# Designing a nanobody against a bacterial FeoA domain protein

Target, FeoA domain protein: MPLNLADINTDYTIQKICGNEDDRHHLETLGFIEGATIRIVSVLFGSYIVRIKESKIGINQAFAKMIIVQT

Starting nanobody, numbered sequentially along the chain: QVQLAESGGGLVQAGGSLRLSCAASGRTSSLYVMGWFRQAPGKERDFVAGIDLSDGDTYYADSVKGRFTITRDNYKNTLYLQMDSLKPEDTAVYYCKGVEWLPGGSGVRPVWGQGTLVTVSS

Predicted complex (target, then binder):
Amino acid sequence: MPLNLADINTDYTIQKICGNEDDRHHLETLGFIEGATIRIVSVLFGSYIVRIKESKIGINQAFAKMIIVQT
Amino acid sequence: QVQLAESGGGLVQAGGSLRLSCAASGRTSSLYVMGWFRQAPGKERDFVAGIDLSDGDTYYADSVKGRFTITRDNYKNTLYLQMDSLKPEDTAVYYCKGVEWLPGGSGVRPVWGQGTLVTVSS
């Protein structure tokens, strides 16, 4: 399921990252990798504030839908 | 205020087909992503299929890929799920979900339909 369809304040496991090679590499360097736990903390002004590992990172909707999570 | 209403569920034999509909009403212009979920008795709710309403990108659970097709009629504000090659394990209540932008960028809100039962007999 794409992350922008997921519930807020709920833990999910990343299944895969979609998108072009540059976008995938960028997300992977930030810690968005298969098997990592992700949570949407809040959504403000079109930005998804997510917790990945112990970091909070803001991503836009285009990046959020590239992150495929397990239900 | 967006409302979602599912229809098209029923009893079908294994190998058969059904088409589910989810009619959206109210302020539907705030919806940006929609999808189908299903829940079998005593099980957790599972993702089935999703569609991004801005660009039409579609997403499928591995268990339904190649058998189910999600589409949207933007003119009718209706989401569809074409279900082919149905199996007994597809038996569940199917829910339509949408996510809408809240005014002023203050967040998002999930919206759920009431569900429609699909029973696949062997």
């Amino acid at each position: 399921m794409p992350l922008n369809l997921a519930d807020i304040n709920t833990d999910y496991t990343i299944q895969k990252i979609c998108g072009n090679e540059d976008d995938r590499h960028h997300l992977e360097t930030l810690g968005f990798i298969e098997g990592a736990t992700i949570r949407i903390v809040s959504v403000l002004f079109g930005s998804y504030i997510v917790r990945i590992k112990e970091s909070k990172i803001g991503i836009n909707q285009a990046f959020a839908k590239m992150i495929i999570v397990q239900t | 205020q967006v409302q979602l209403a599912e229809s098209g569920g029923g009893l079908v034999q294994a190998g058969g087909s059904l088409r589910l509909s989810c009619a959206a009403s109210g302020r539907t212009s705030s919806l940006y992503v929609m999808g189908w979920f299903r829940q079998a008795p005593g099980k957790e709710r599972d993702f089935v299929a999703g569609i991004d309403l801005s660009d039409g990108d579609t997403y499928y659970a591995d268990s339904v890929k190649g058998r189910f097709t999600i589409t949207r009629d933007n003119y009718k504000n209706t989401l569809y799920l074409q279900m082919d090659s149905l199996k007994p394990e597809d038996t569940a209540v199917y829910y339509c979900k949408g996510v809408e932008w809240l005014p002023g960028g203050s967040g998002v809100r999930p919206v759920w339909g009431q569900g429609t039962l699909v029973t696949v007999s062997s």

All structures and outcomes here come from computed predictions of the interface, not from measurements of binding.

## 1. G107L

The starting nanobody is the reference, the design each variant is built from and compared with until one improves on it. Its CDR3 residue G107 only grazes target V43. What does G107L do?

Prediction: It is very harmful, and the complex can no longer be modelled with confidence. The loop may need glycine's flexibility or lack room for a side chain here.

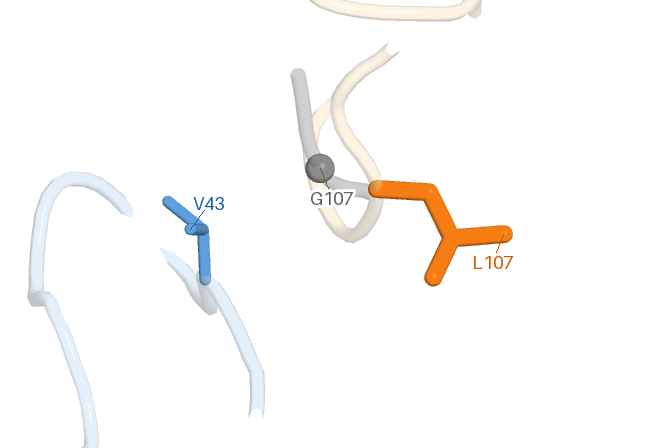
G107L beside target V43, with the old side chain in gray, the new one in orange and the target's residues in blue. Here and below, any dashes link polar atoms that lie close in one sampled model; the text follows the consensus of the predictions, so the two can differ.

## 2. V33L

Binder V33, in CDR1, rests against the target's helical residues N4 and L5. How does the longer side chain of V33L fare?

Prediction: The variant comes out far behind, with no reliable placement on the target. Both residues are hydrophobic, so the likely problem is leucine's size or shape.

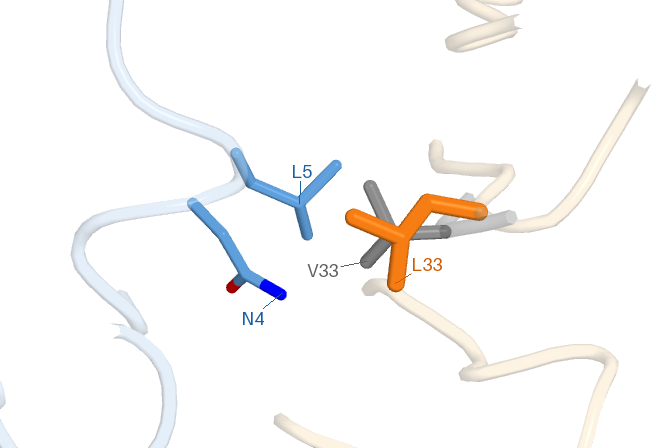
V33L with target N4 and L5.

## 3. Y32W

In CDR1, Y32 hydrogen-bonds to target Y48 and lies against target Q61. What follows from Y32W?

Prediction: The substitution is strongly harmful and leaves the binding arrangement uncertain. Tryptophan is bulkier and lacks tyrosine's hydroxyl, so it probably cannot reproduce the same fit and hydrogen bond.

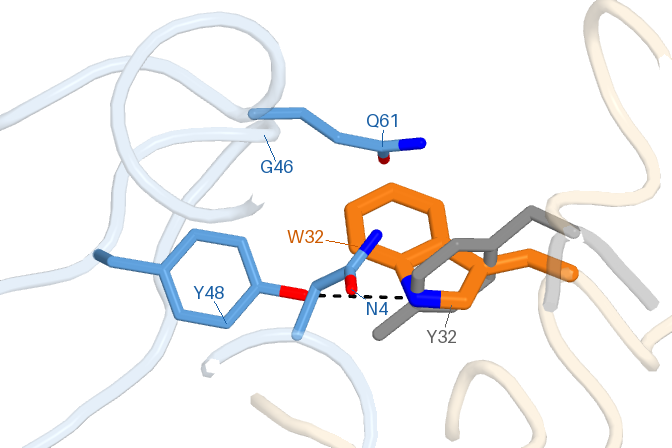
Y32W with target N4, G46, Y48 and Q61.

## 4. V108I

The CDR3 residue V108 sits against V43, on a target strand. What is the effect of adding a carbon with V108I?

Prediction: This variant comes out ahead and becomes the reference. I108 still meets target V43. Isoleucine keeps valine's branching close to the backbone and may cover this hydrophobic spot more fully.

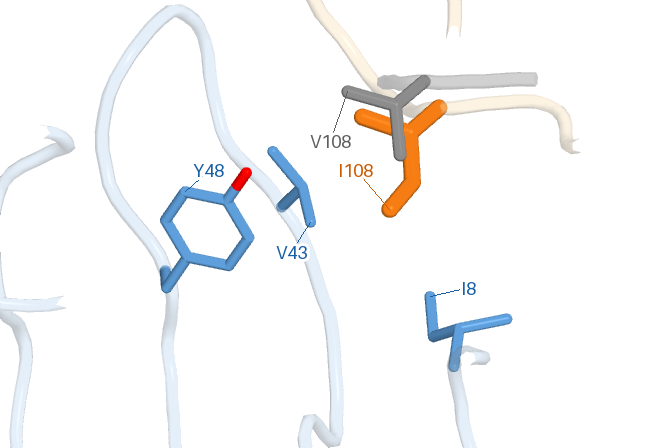
V108I with target I8, V43 and Y48.

## 5. D52H

D52, in CDR2, forms a salt bridge with K65 on a target helix. Where does D52H leave the design?

Prediction: It falls behind the reference. H52 makes only faint contact with target N4 and K65. Histidine offers no negative charge to pair with the lysine, which plausibly accounts for the setback.

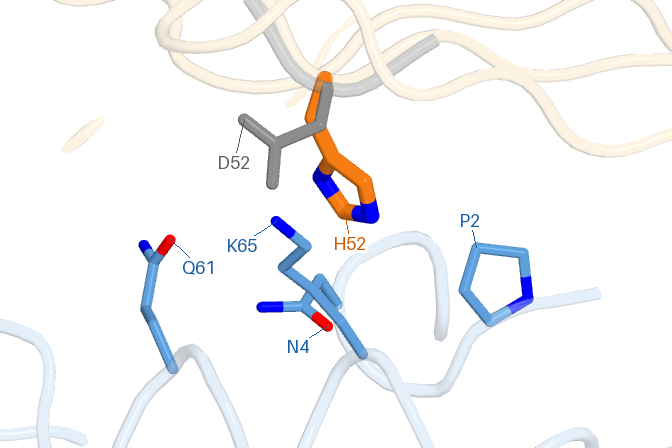
D52H with target P2, N4, Q61 and K65.

## 6. G35W and P110R

G35 in CDR1 just reaches target L5, while P110 in CDR3 brushes target D7. What happens when G35W and P110R are made together?

Prediction: The pair is very harmful, yielding no dependable model of the complex. Tryptophan might crowd target L5, or losing proline might loosen CDR3, but the effects cannot be separated.

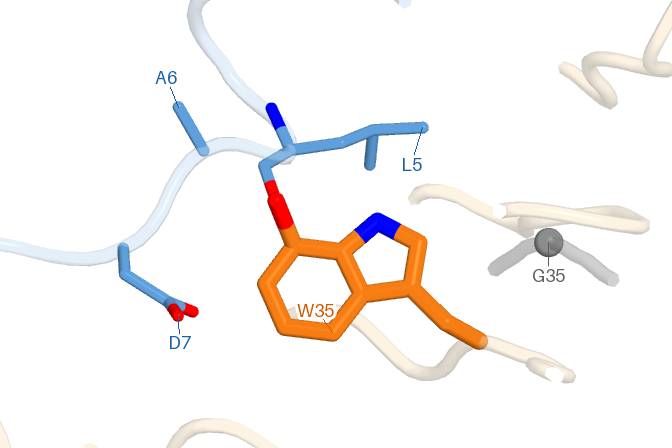
G35W with target L5, A6 and D7.

## 7. G50V and S106R

G50 in CDR2 has slight contact with target L5, as does S106 in CDR3 with target V43. How does combining G50V and S106R turn out?

Prediction: The combination is helpful, and both substitutions join V108I in the new reference. V50 nestles against target P2 and L5, while R106 only skims target V43 and L44. Elsewhere, binder Y59 gains a hydrogen bond to target K16, and binder K97 settles against target L5. Valine filling a hydrophobic gap is a reasonable explanation, though neither substitution is tested alone.

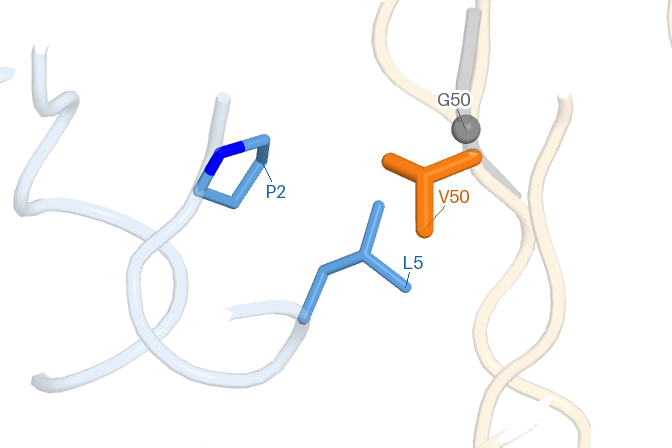
G50V with target P2 and L5.

## 8. D57S and I108P

In CDR2, D57 makes a salt bridge to target K65; in CDR3, I108 contacts target V43. What comes of pairing D57S with I108P?

Prediction: The variant comes out behind, so the reference stays. S57 hydrogen-bonds to target K65, and P108 lies against target I8 and V43. The lost charge or proline's constraint on the backbone could be responsible; this pair alone cannot tell which.

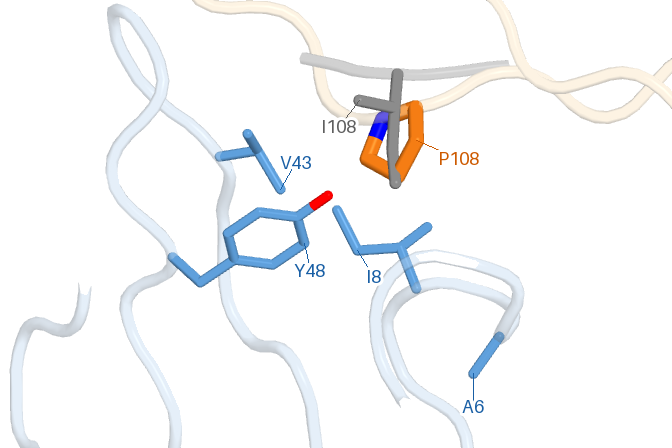
I108P with target A6, I8, V43 and Y48.

## 9. Y59M

The CDR2 residue Y59 leans on target P2 and I68 and hydrogen-bonds to target K16. How does Y59M compare?

Prediction: It is harmless but brings no gain, and is not carried forward. M59 keeps the contacts with target P2 and I68 without the hydrogen bond. Binder Y32 also loses touch with target Q61, and binder G107 loses a backbone hydrogen bond that the reference makes to target V43. Hydrophobic coverage seems to matter more at position 59 than the hydroxyl.

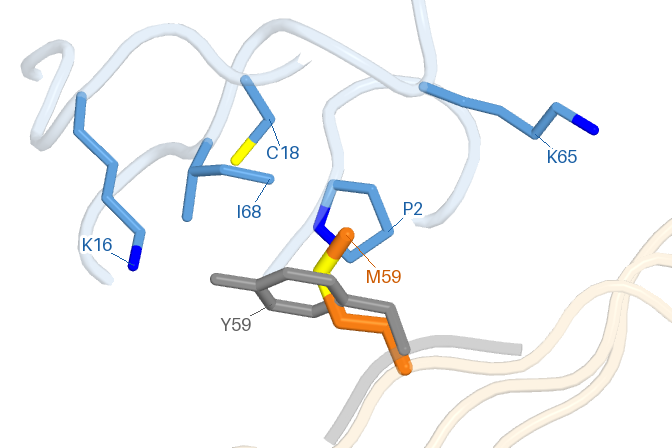
Y59M with target P2, K16, C18, K65 and I68.

## 10. G107F

In the current reference, G107 of CDR3 is hydrogen-bonded to target V43, backbone to backbone. What does G107F bring?

Prediction: The variant lands far behind, without a trustworthy position on the target. Taken with the leucine result, this suggests that the loop cannot accommodate a bulky side chain here.

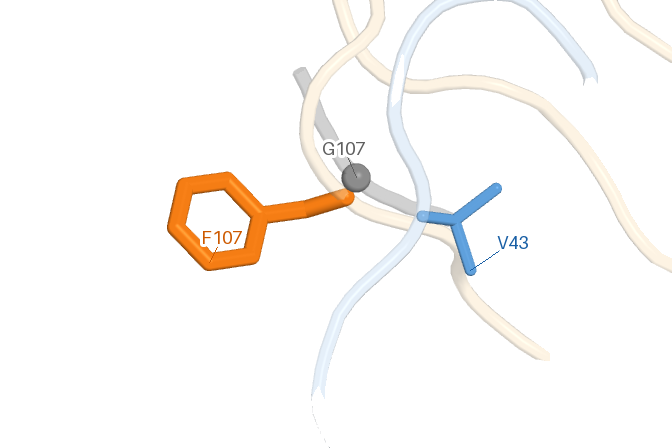
G107F with target V43.

## 11. I108M

I108 presses a branched side chain from CDR3 against target V43. What is the result of I108M, which makes it unbranched?

Prediction: The substitution is highly harmful, and no convincing complex emerges. Hydrophobicity alone appears insufficient: long, flexible methionine may fit poorly where valine and isoleucine sit well.

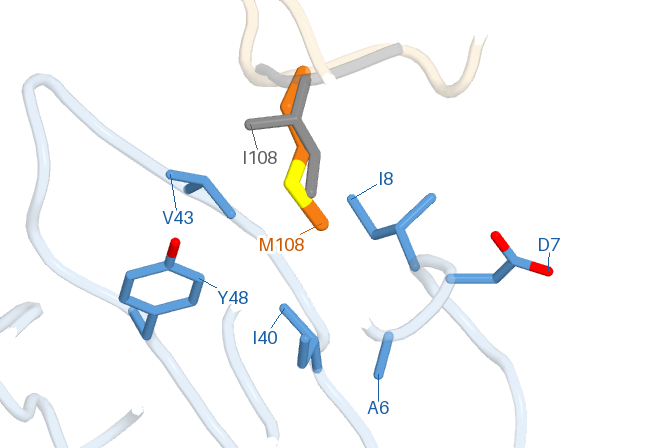
I108M with target A6, D7, I8, I40, V43 and Y48.

## 12. Y32L and G105R

CDR1's Y32 hydrogen-bonds to target Y48 and touches target Q61, while CDR3's G105 makes a backbone hydrogen bond with F45 in a target loop. How do Y32L and G105R fare together?

Prediction: They come out far behind. Neither L32 nor R105 keeps a consistent contact with the target, and binder W101 loses its contact with target G46. Binder D52 gains a hydrogen bond to target Q61. The lost interactions probably outweigh that gain, but neither substitution can be singled out.

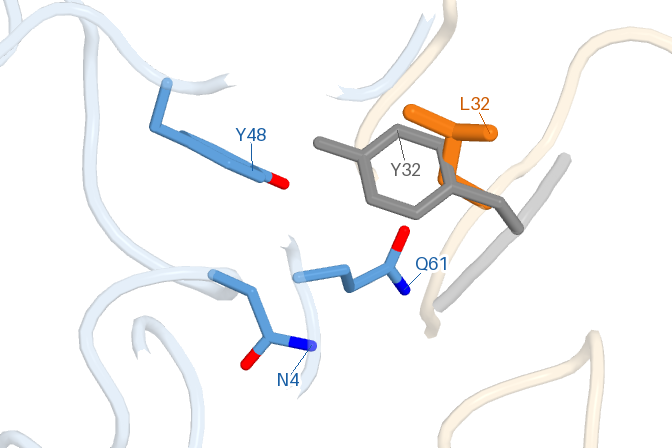
Y32L with target N4, Y48 and Q61.

## 13. G105S

G105 links the CDR3 backbone to that of target F45 through a hydrogen bond. What does the small side chain of G105S change?

Prediction: It is harmful. S105 keeps the hydrogen bond and adds packing against target F45, so the contacts do not explain the decline. Perhaps the loop favors a backbone shape that glycine adopts more easily.

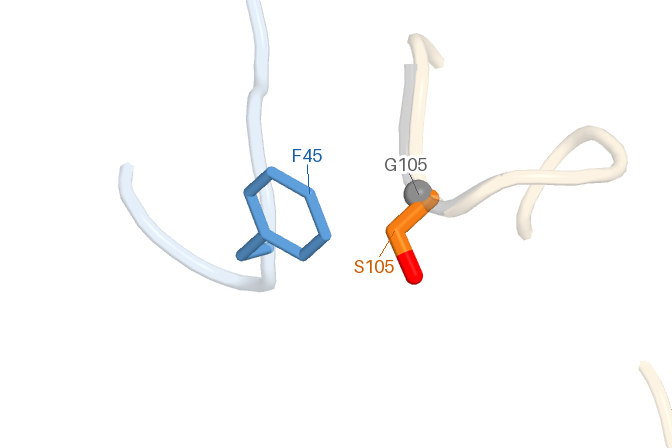
G105S with target F45.

## 14. I108Y

I108 remains the CDR3 partner of target V43. What happens when I108Y puts an aromatic ring there?

Prediction: The variant trails by a wide margin, and its placement on the target is unresolved. As with methionine, the likely difficulty is a long side chain in a space suited to a compact, branched one.

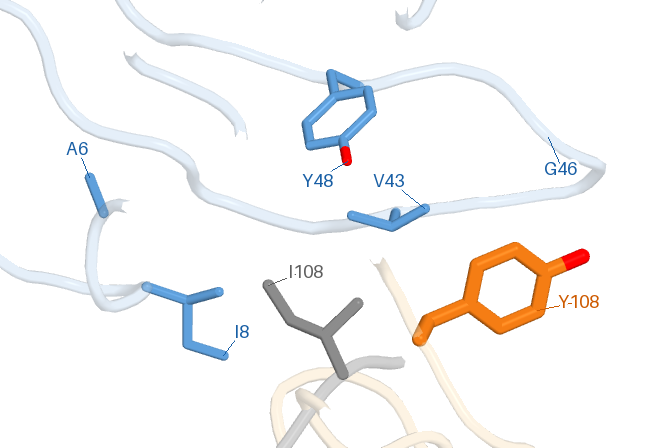
I108Y with target A6, I8, V43, G46 and Y48.

## 15. Y59F and G104N

Y59 in CDR2 covers target P2 and I68 and hydrogen-bonds to target K16; G104 in CDR3 lightly contacts target F45. What is the joint effect of Y59F and G104N?

Prediction: The pair is harmful. F59 retains the packing but loses the hydrogen bond, and N104 still only grazes target F45. Because Y59M gives up the same bond at no clear cost, suspicion falls on replacing the glycine, though this is not tested separately.

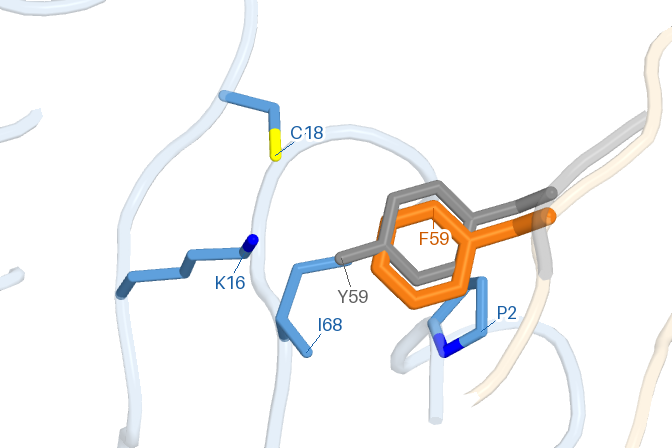
Y59F with target P2, K16, C18 and I68.

## 16. D57S

D57 shares target K65 with its CDR2 neighbors D52 and D55, each forming a salt bridge. What does D57S do on its own?

Prediction: It comes out far ahead and becomes the reference. S57 hydrogen-bonds to target K65, while the backbone bond between binder G107 and target V43 disappears. The contacts alone do not explain so large a gain, but a neutral residue may ease repulsion among the clustered aspartates. The result also points to I108P as the liability in variant 8.

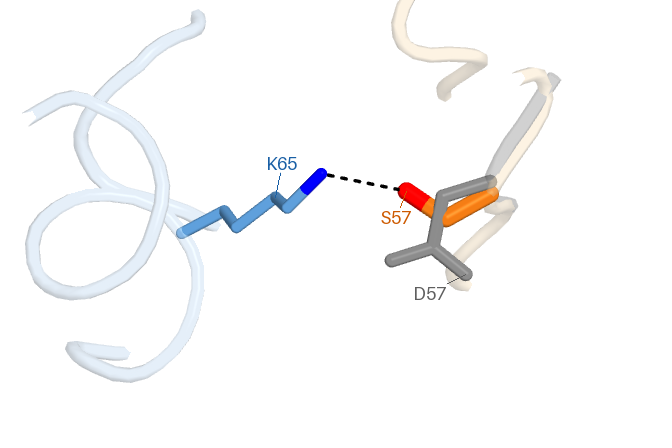
D57S with target K65.

## 17. S57E

S57 now offers target K65 a neutral hydrogen bond from CDR2. How does S57E, with its longer, acidic side chain, compare?

Prediction: It is strongly harmful, and serine stays. E57 forms a salt bridge with target K65, and binder G107 regains its backbone bond to target V43. Despite such contacts, both acidic residues tried here trail serine, which fits the idea of too much negative charge in one place.

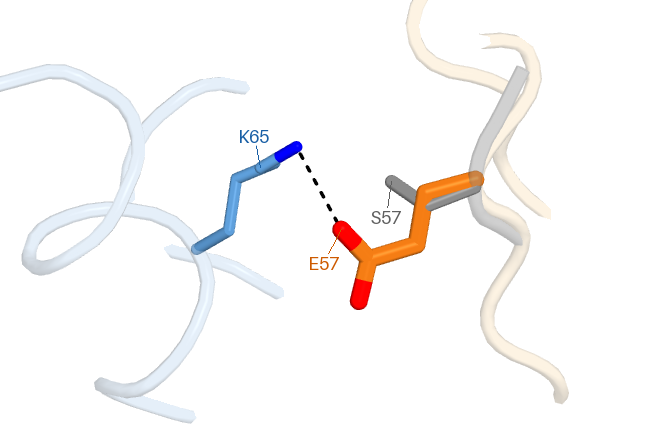
S57E with target K65.

## What this target wants from a binder

The best design overall is variant 16, which carries G50V, D57S, S106R and V108I. It comes out far ahead of the starting nanobody in the prediction, with a confidently modelled interface.

Final sequence: QVQLAESGGGLVQAGGSLRLSCAASGRTSSLYVMGWFRQAPGKERDFVAVIDLSDGSTYYADSVKGRFTITRDNYKNTLYLQMDSLKPEDTAVYYCKGVEWLPGGRGIRPVWGQGTLVTVSS

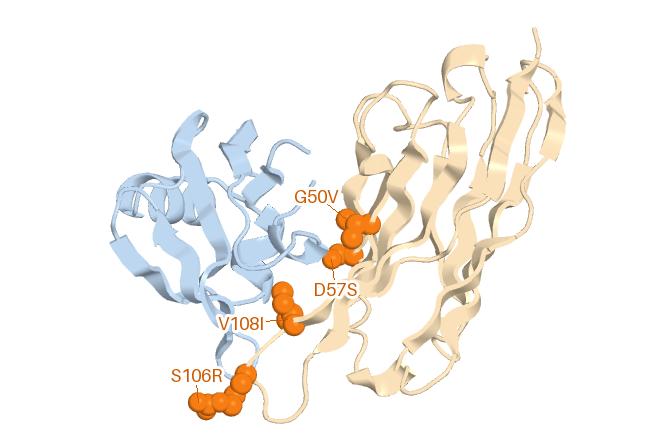
The whole final complex, with the target in pale blue, the binder in pale orange and the side chains that differ from the start as orange spheres.

The predictions favor close hydrophobic coverage of target M1, P2 and L5, supplied by binder V33, F37, F47, V50 and V99. Valine at 50 is favored as part of a pair with R106, while lengthening V33 to leucine is disfavored. Binder Y59 extends the coverage to target I68, and methionine serves about as well. Binder K97, never varied, contacts target L5 and forms a salt bridge with target D7.

Around target K65, the predictions favor acidic D52 and the unvaried D55 beside a small, neutral hydrogen-bonding residue at binder position 57. Histidine at 52 and an acid at 57 are best avoided.

Near target I8 and V43, the preferred side chain at binder position 108 is compact and branched, with isoleucine ahead of valine. Methionine, tyrosine and probably proline suit it poorly. Binder W101 spans target V43, G46 and Q61, and tyrosine at binder position 32 is worth keeping for its contacts with target Y48 and Q61.

Finally, the predictions favor keeping glycine at CDR3 positions 105 and 107, and possibly 104. An extra contact or salt bridge does not by itself put a variant ahead on this target.